Q: How can a small protein grip a surface where oily side chains lie among charged and polar ones that water already satisfies? That is the problem at this site on a DUF1801 domain-containing protein from an Anaerolineales bacterium.

The target sequence is: MPDDQWLSTLQNLHDQDKTSREVSEAVEKAPNPADHAALLLRQCRTHELLRQVQKIMLNGGGVLKIYDKTNEYDEAIVLMWKGPISAAQKPKSLKDVEHFISVGANGKGVWVNDALLSEPTAEALKTAILTVCKQLPTKANRK

The starting minibinder is: MSPEERARKRDELVEEFLRLLEEYQKAGFPSNKIYKEMRKKSPLLSALFLHYKFGGGSLEAIMASADKVLKDDEEDQ

Computed backbone of the complex, before any changes:
Amino acid sequence: MPDDQWLSTLQNLHDQDKTSREVSEAVEKAPNPADHAALLLRQCRTHELLRQVQKIMLNGGGVLKIYDKTNEYDEAIVLMWKGPISAAQKPKSLKDVEHFISVGANGKGVWVNDALLSEPTAEALKTAILTVCKQLPTKANRK
Amino acid sequence: MSPEERARKRDELVEEFLRLLEEYQKAGFPSNKIYKEMRKKSPLLSALFLHYKFGGGSLEAIMASADKVLKDDEEDQ
């Protein structure tokens, strides 16, 4: 193999790697805060998990809403309801909301109500949601 | 209720909300505790707090949210 061909091959490999790395870095930097928050909430399976809470614990009651660019979060998914968990109702307005579980993402990470997850994973989110649910009033806990 | 009466009640609600919000934030209350304390005083205050928490925090946004809270309260009666 001639020296010129050898050197050109090495240069092409360098240039291809540089271009590939520049594209990868641009992709990693590309998400605006809202896109990054949405990716974190999806990584945690947030909508699926909150819908399961709604179906199982609230017997389909309450309402599940998505909020963008809130005061505290770049995106949040919030389960809201009126009444006890065994007879949860859909609130007619925010005045009727008595309980909520909010899962929001911002620059610090993923929050369940006021608690920052140790990592943005579905397992951490499940644990945090269960902690919140165990603190809710029930007929057995009404004292 | 008349528009003038609603505007007066809105201004009173916003004034009380902002006073309580400042007091609770200075006390270091997390967001869920602020919500619970406001709900103890009035479901109108807690509704305004939820609008604030999940919406805009400017005075203009808070005033608009208070108008909506009062409008929703009228429709419930």

A: The target offers nonpolar L94, V97, V78 and F100, charged K95, E98, E72 and D114, and polar N71 and N113. All structures and binding effects here are computed predictions, not measurements. Each trial changes the binder and is compared with the running best.

Q: What does S31→R do in the binder's second helix?

A: It is expected to make little difference, so S31 stays. Arginine keeps the backbone hydrogen bond to the target's D114 and adds a salt bridge to E72. Elsewhere, binder D73 stops packing against the target's K95.

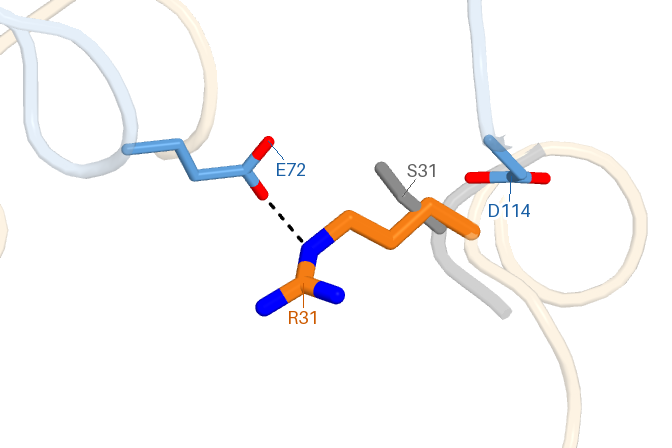
S31→R beside E72 and D114, with the old side chain gray, the new one orange and target residues blue. Only one of the repeated predictions is pictured each time, with dashes for its possible hydrogen bonds; the text goes by what most predictions agree on, which may be fewer bonds.

Q: And K33→T, in the same helix?

A: This is expected to help, and it becomes the running best. Lysine has no steady target contact, and threonine only grazes the target's D114. Binder S31 gains a hydrogen bond to the target's E72, but the contacts offer no clear explanation.

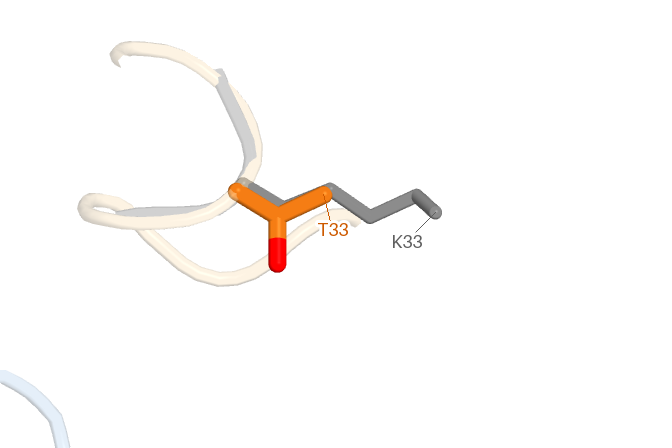
K33→T, with no target residue near enough to be drawn.

Q: How does K53→R fare in the third helix?

A: It is expected to hurt, so K53 stays. Lysine pairs with the target's E72 and lies against F100. Arginine keeps that salt bridge, adds one to D114 and hydrogen-bonds to T70, Y73 and N113, but leaves F100. The new polar contacts apparently cannot replace lysine's fit.

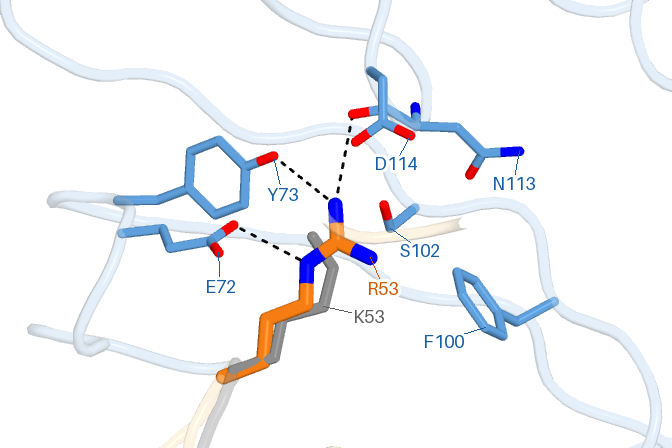
K53→R among target residues including E72, Y73, F100 and D114.

Q: What about F54→L in the third helix with D76→L in the fourth?

A: The pair is expected to hurt badly and is dropped. Beforehand, F54 rests against the target's Y67, V78 and S102, while D76 forms a salt bridge with K95. Afterward, no reliable bound arrangement emerges, so there are no new contacts to read, and either change could be responsible.

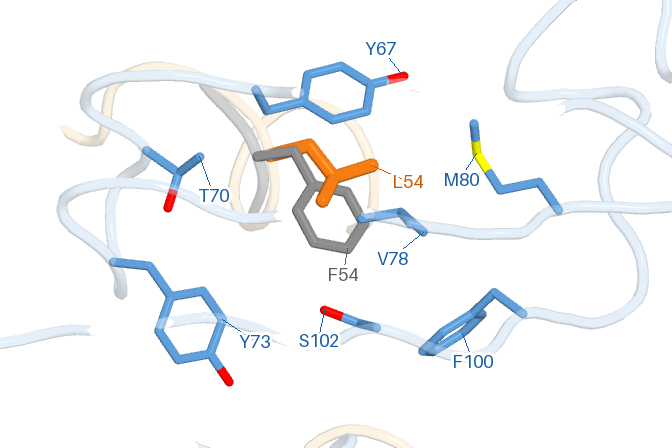
F54→L with target residues including Y67, V78, F100 and S102.

Q: Suppose S31→P is combined with D72→F, in the fourth helix?

A: Together they are expected to hurt, and neither is kept. Proline touches the target's E72 and D114 but loses serine's hydrogen bonds to them, as suits a residue with no hydroxyl or backbone NH. Phenylalanine lies against the target's S93, as aspartate does. The lost bonds are a plausible cause, though not an isolated one.

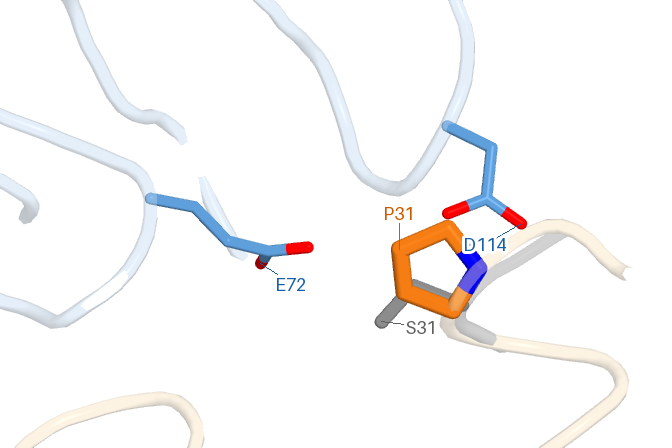
S31→P beside the target's E72 and D114.

Q: What happens with K53→F?

A: It is expected to hurt a great deal, so lysine remains. The ring lies against the target's E72 and Y73, and the backbone bonds to N71, but the E72 salt bridge and F100 contact vanish. An uncharged ring probably makes a poor neighbor for that carboxylate.

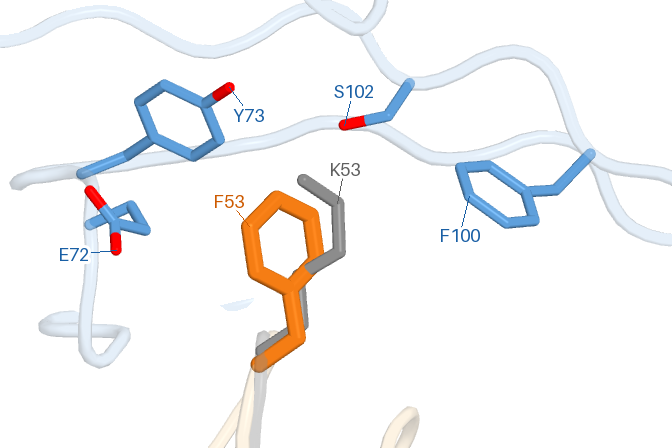
K53→F with the target's E72, Y73, F100 and S102.

Q: And Y35→F, in the second helix?

A: Removing the hydroxyl is expected to help, and F35 joins the running best. Tyrosine hydrogen-bonds to the backbone of the target's V97 and touches F100, whereas phenylalanine packs against V97, E98 and F100. Broader packing may outweigh the lost bond. Nearby, binder S31 switches a hydrogen bond from the target's E72 to D114, and binder N32 loses its backbone bond to D114.

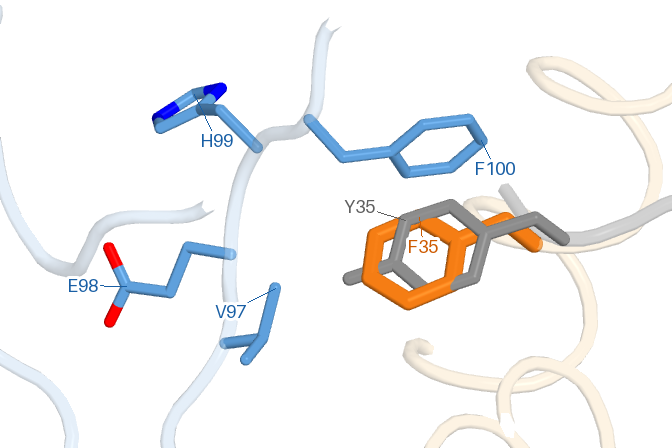
Y35→F with the target's V97, E98, H99 and F100.

Q: What comes of K53→A with D73→Y, in the fourth helix?

A: This combination is expected to hurt and is set aside. Alanine gives up the target's E72 and F100, merely brushing T70 and N71. Tyrosine keeps aspartate's packing on the target's K95 without the salt bridge. Both changes remove a charge pair, though the earlier lysine replacements make position 53 the likelier culprit.

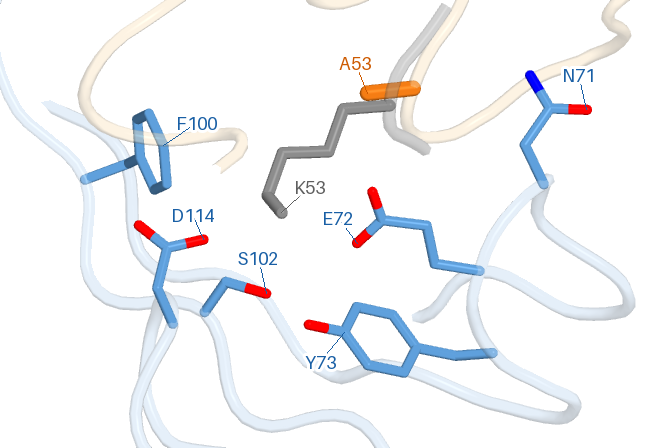
K53→A with target residues including N71, E72, Y73 and F100.

Q: How about F54→V?

A: It is expected to hurt severely, and F54 stays. In the running best, the ring spans the target's Y67, V78, F100 and S102, while valine reaches only Y67. Being nonpolar seems insufficient without the size to cover this patch.

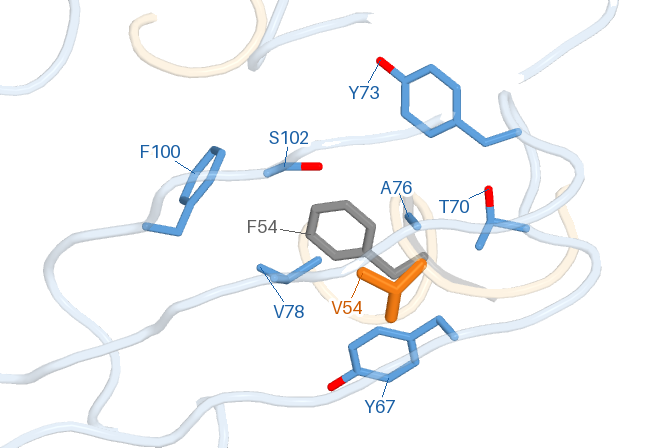
F54→V among target residues including Y67, V78, F100 and S102.

Q: What does D72→S do?

A: The predicted effect is neutral, so D72 remains. Aspartate rests on the target's S93, while serine only skims S93 and K95, and binder L44 loses touch with K95. These contacts appear to contribute little.

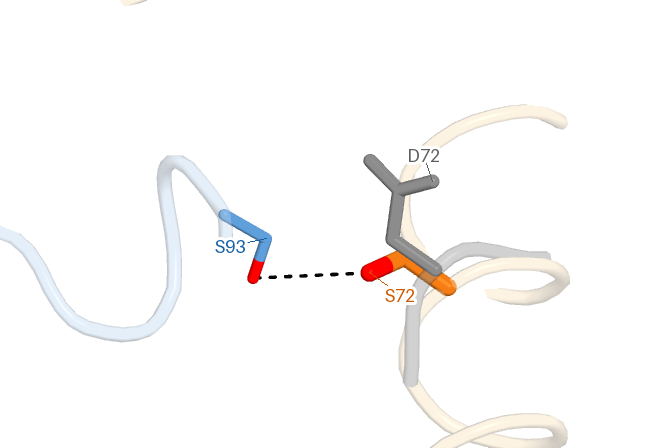
D72→S beside the target's S93.

Q: And D76→A?

A: It is expected neither to help nor to hurt, and is not kept. Alanine loses the salt bridge to the target's K95 but also removes a negative charge near the target's D96, so the effects may cancel. This suggests that F54→L drove the earlier paired loss, although alanine is not leucine.

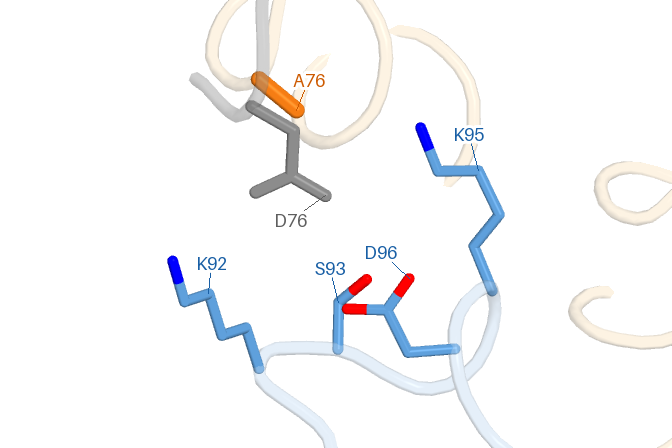
D76→A with the target's K92, S93, K95 and D96.

Q: What follows from Y52→R in the third helix?

A: Predicted binding is about the same, and Y52 stays. Tyrosine packs against the target's N71 and hydrogen-bonds to it, while arginine hardly meets it. The ring therefore looks dispensable.

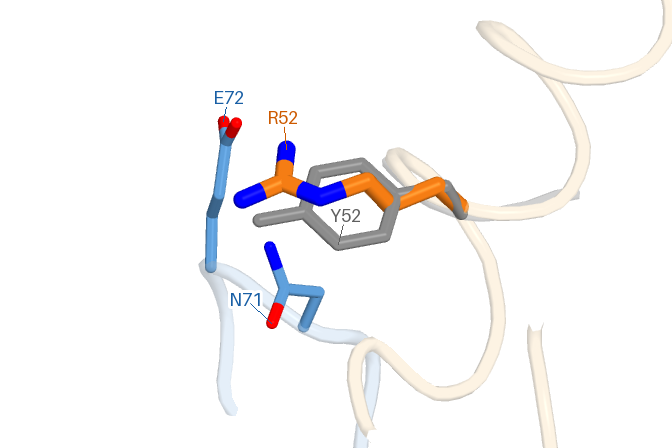
Y52→R beside the target's N71 and E72.

Q: How does N32→Q, in the second helix, fare together with D73→Y?

A: They are expected to help, and both enter the running best. Asparagine only packs on the target's F100. Glutamine, one carbon longer, also bonds to the F100 backbone and both touches and bonds to N113. Y73 keeps contact with the target's K95 but loses the salt bridge, while binder D76 gains packing there and L44 loses it. Glutamine's reach is a tempting explanation, but neither change is isolated.

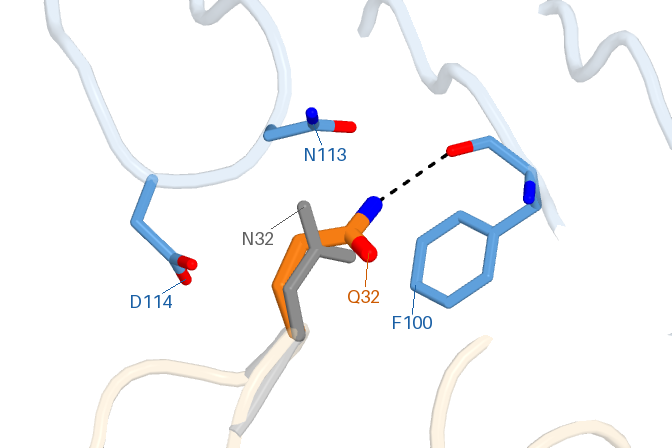
N32→Q with the target's F100, N113 and D114.

Q: What about R39→D in the second helix?

A: Reversing the charge is expected to hurt greatly, so R39 is retained. Arginine hydrogen-bonds to the backbone of the target's K95 and V97, lies against E98 and forms a salt bridge with it. Aspartate holds no lasting contact, presumably because it is short, cannot donate those bonds and repels E98.

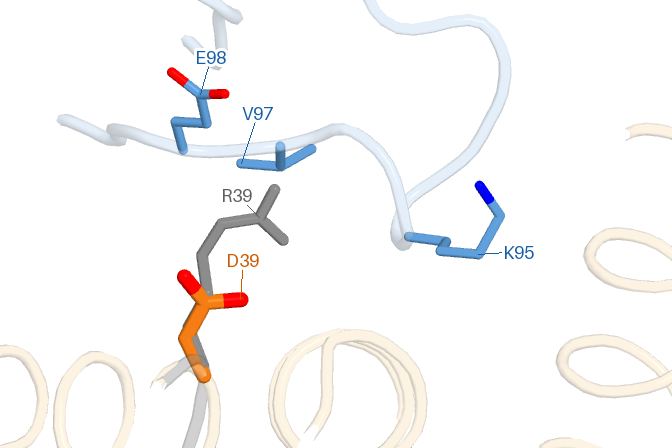
R39→D with the target's K95, V97 and E98.

Q: And Q32→Y?

A: No real change is expected, and Q32 stays. Tyrosine still packs on the target's F100 and gains a backbone bond to D114, but loses glutamine's bonds to F100 and N113. Those bonds seem replaceable, which is another reason for caution in crediting them with the earlier gain.

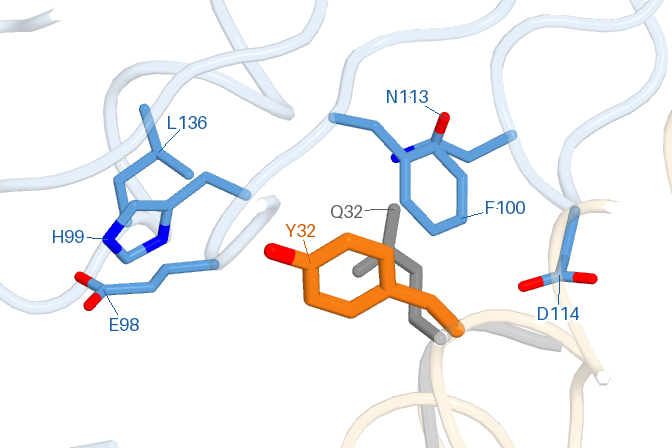
Q32→Y with target residues including F100, N113 and D114.

Q: What does T33→K do alongside H51→Y, in the third helix?

A: The pair is expected to leave binding much as it is, and is not adopted. Neither residue at 33 contacts the target steadily, and either ring at 51 rests on the target's L94. Threonine's earlier benefit may depend on context, or tyrosine may offset its loss.

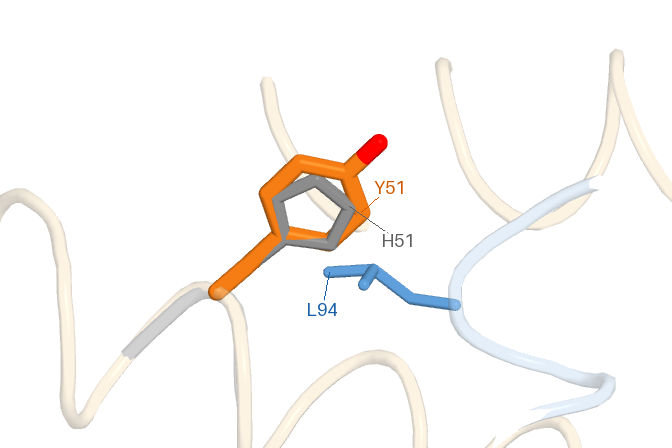
H51→Y beside the target's L94.

Q: How does F54→H turn out?

A: It is expected to hurt sharply, so phenylalanine stays. Histidine keeps the target's Y67 and V78 and hydrogen-bonds to S102, but loses F100, and binder Q32 loses its bond to the target's N113. As with valine, the likely problem is incomplete nonpolar coverage, which the new bond does not repay.

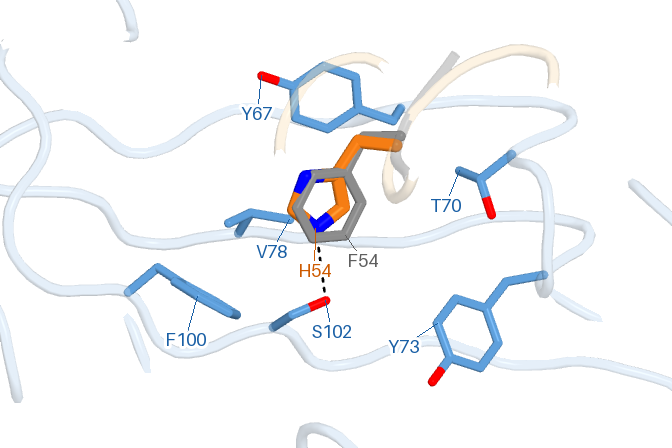
F54→H among target residues including Y67, V78, F100 and S102.

Q: What about Y52→N with G55→T, in the loop after the third helix?

A: These are expected to hurt and are discarded. Asparagine loses tyrosine's packing and backbone bond with the target's N71. Threonine touches the target's Y67 but loses glycine's backbone bond to N71, which now bonds to binder K53. Since position 52 tolerates arginine, the loop may need glycine's flexibility, though that change is not isolated.

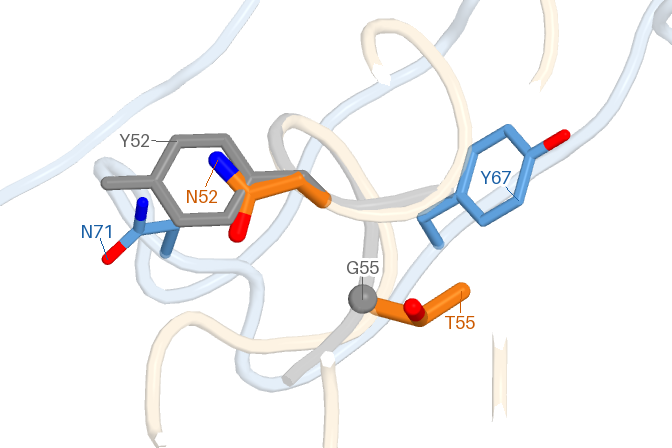
G55→T and Y52→N with the target's Y67 and N71.

Q: Which design is best overall?

A: The one carrying N32→Q, K33→T, Y35→F and D73→Y. It is predicted to bind far better than the start, with a confidently modelled interface.

Its sequence is: MSPEERARKRDELVEEFLRLLEEYQKAGFPSQTIFKEMRKKSPLLSALFLHYKFGGGSLEAIMASADKVLKDYEEDQ

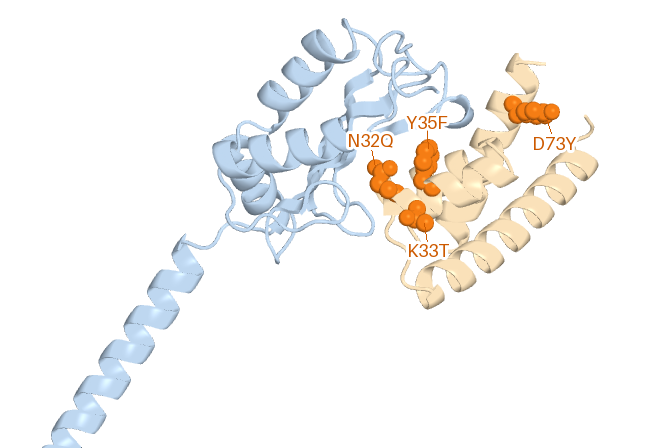
The final complex, with the target pale blue, the binder pale orange and side chains that differ from the start as orange spheres.

Q: What does this target want from a binder?

A: The predictions favor nonpolar packing around the target's F100, flanked by well-placed positive charges. Binder F54 supplies a large nonpolar ring across Y67, V78, F100 and S102. Binder K53 lies against F100 while pairing with E72, and binder R39 meets E98 and the neighboring backbone. At binder position 35, phenylalanine is preferred to tyrosine. Binder A47 and L50 also cover the target's L94, but remain untested.

Q32 and Y73 are favored as a pair, and T33 for unclear reasons. Binder positions 52, 72 and 76 look more forgiving. The predictions argue against a smaller or polar residue at 54, an acid at 39, and arginine or phenylalanine at 53. More tentatively, they discourage proline at 31 and replacing G55. Extra salt bridges or hydrogen bonds are not expected to compensate where packing on the target's F100 is given up.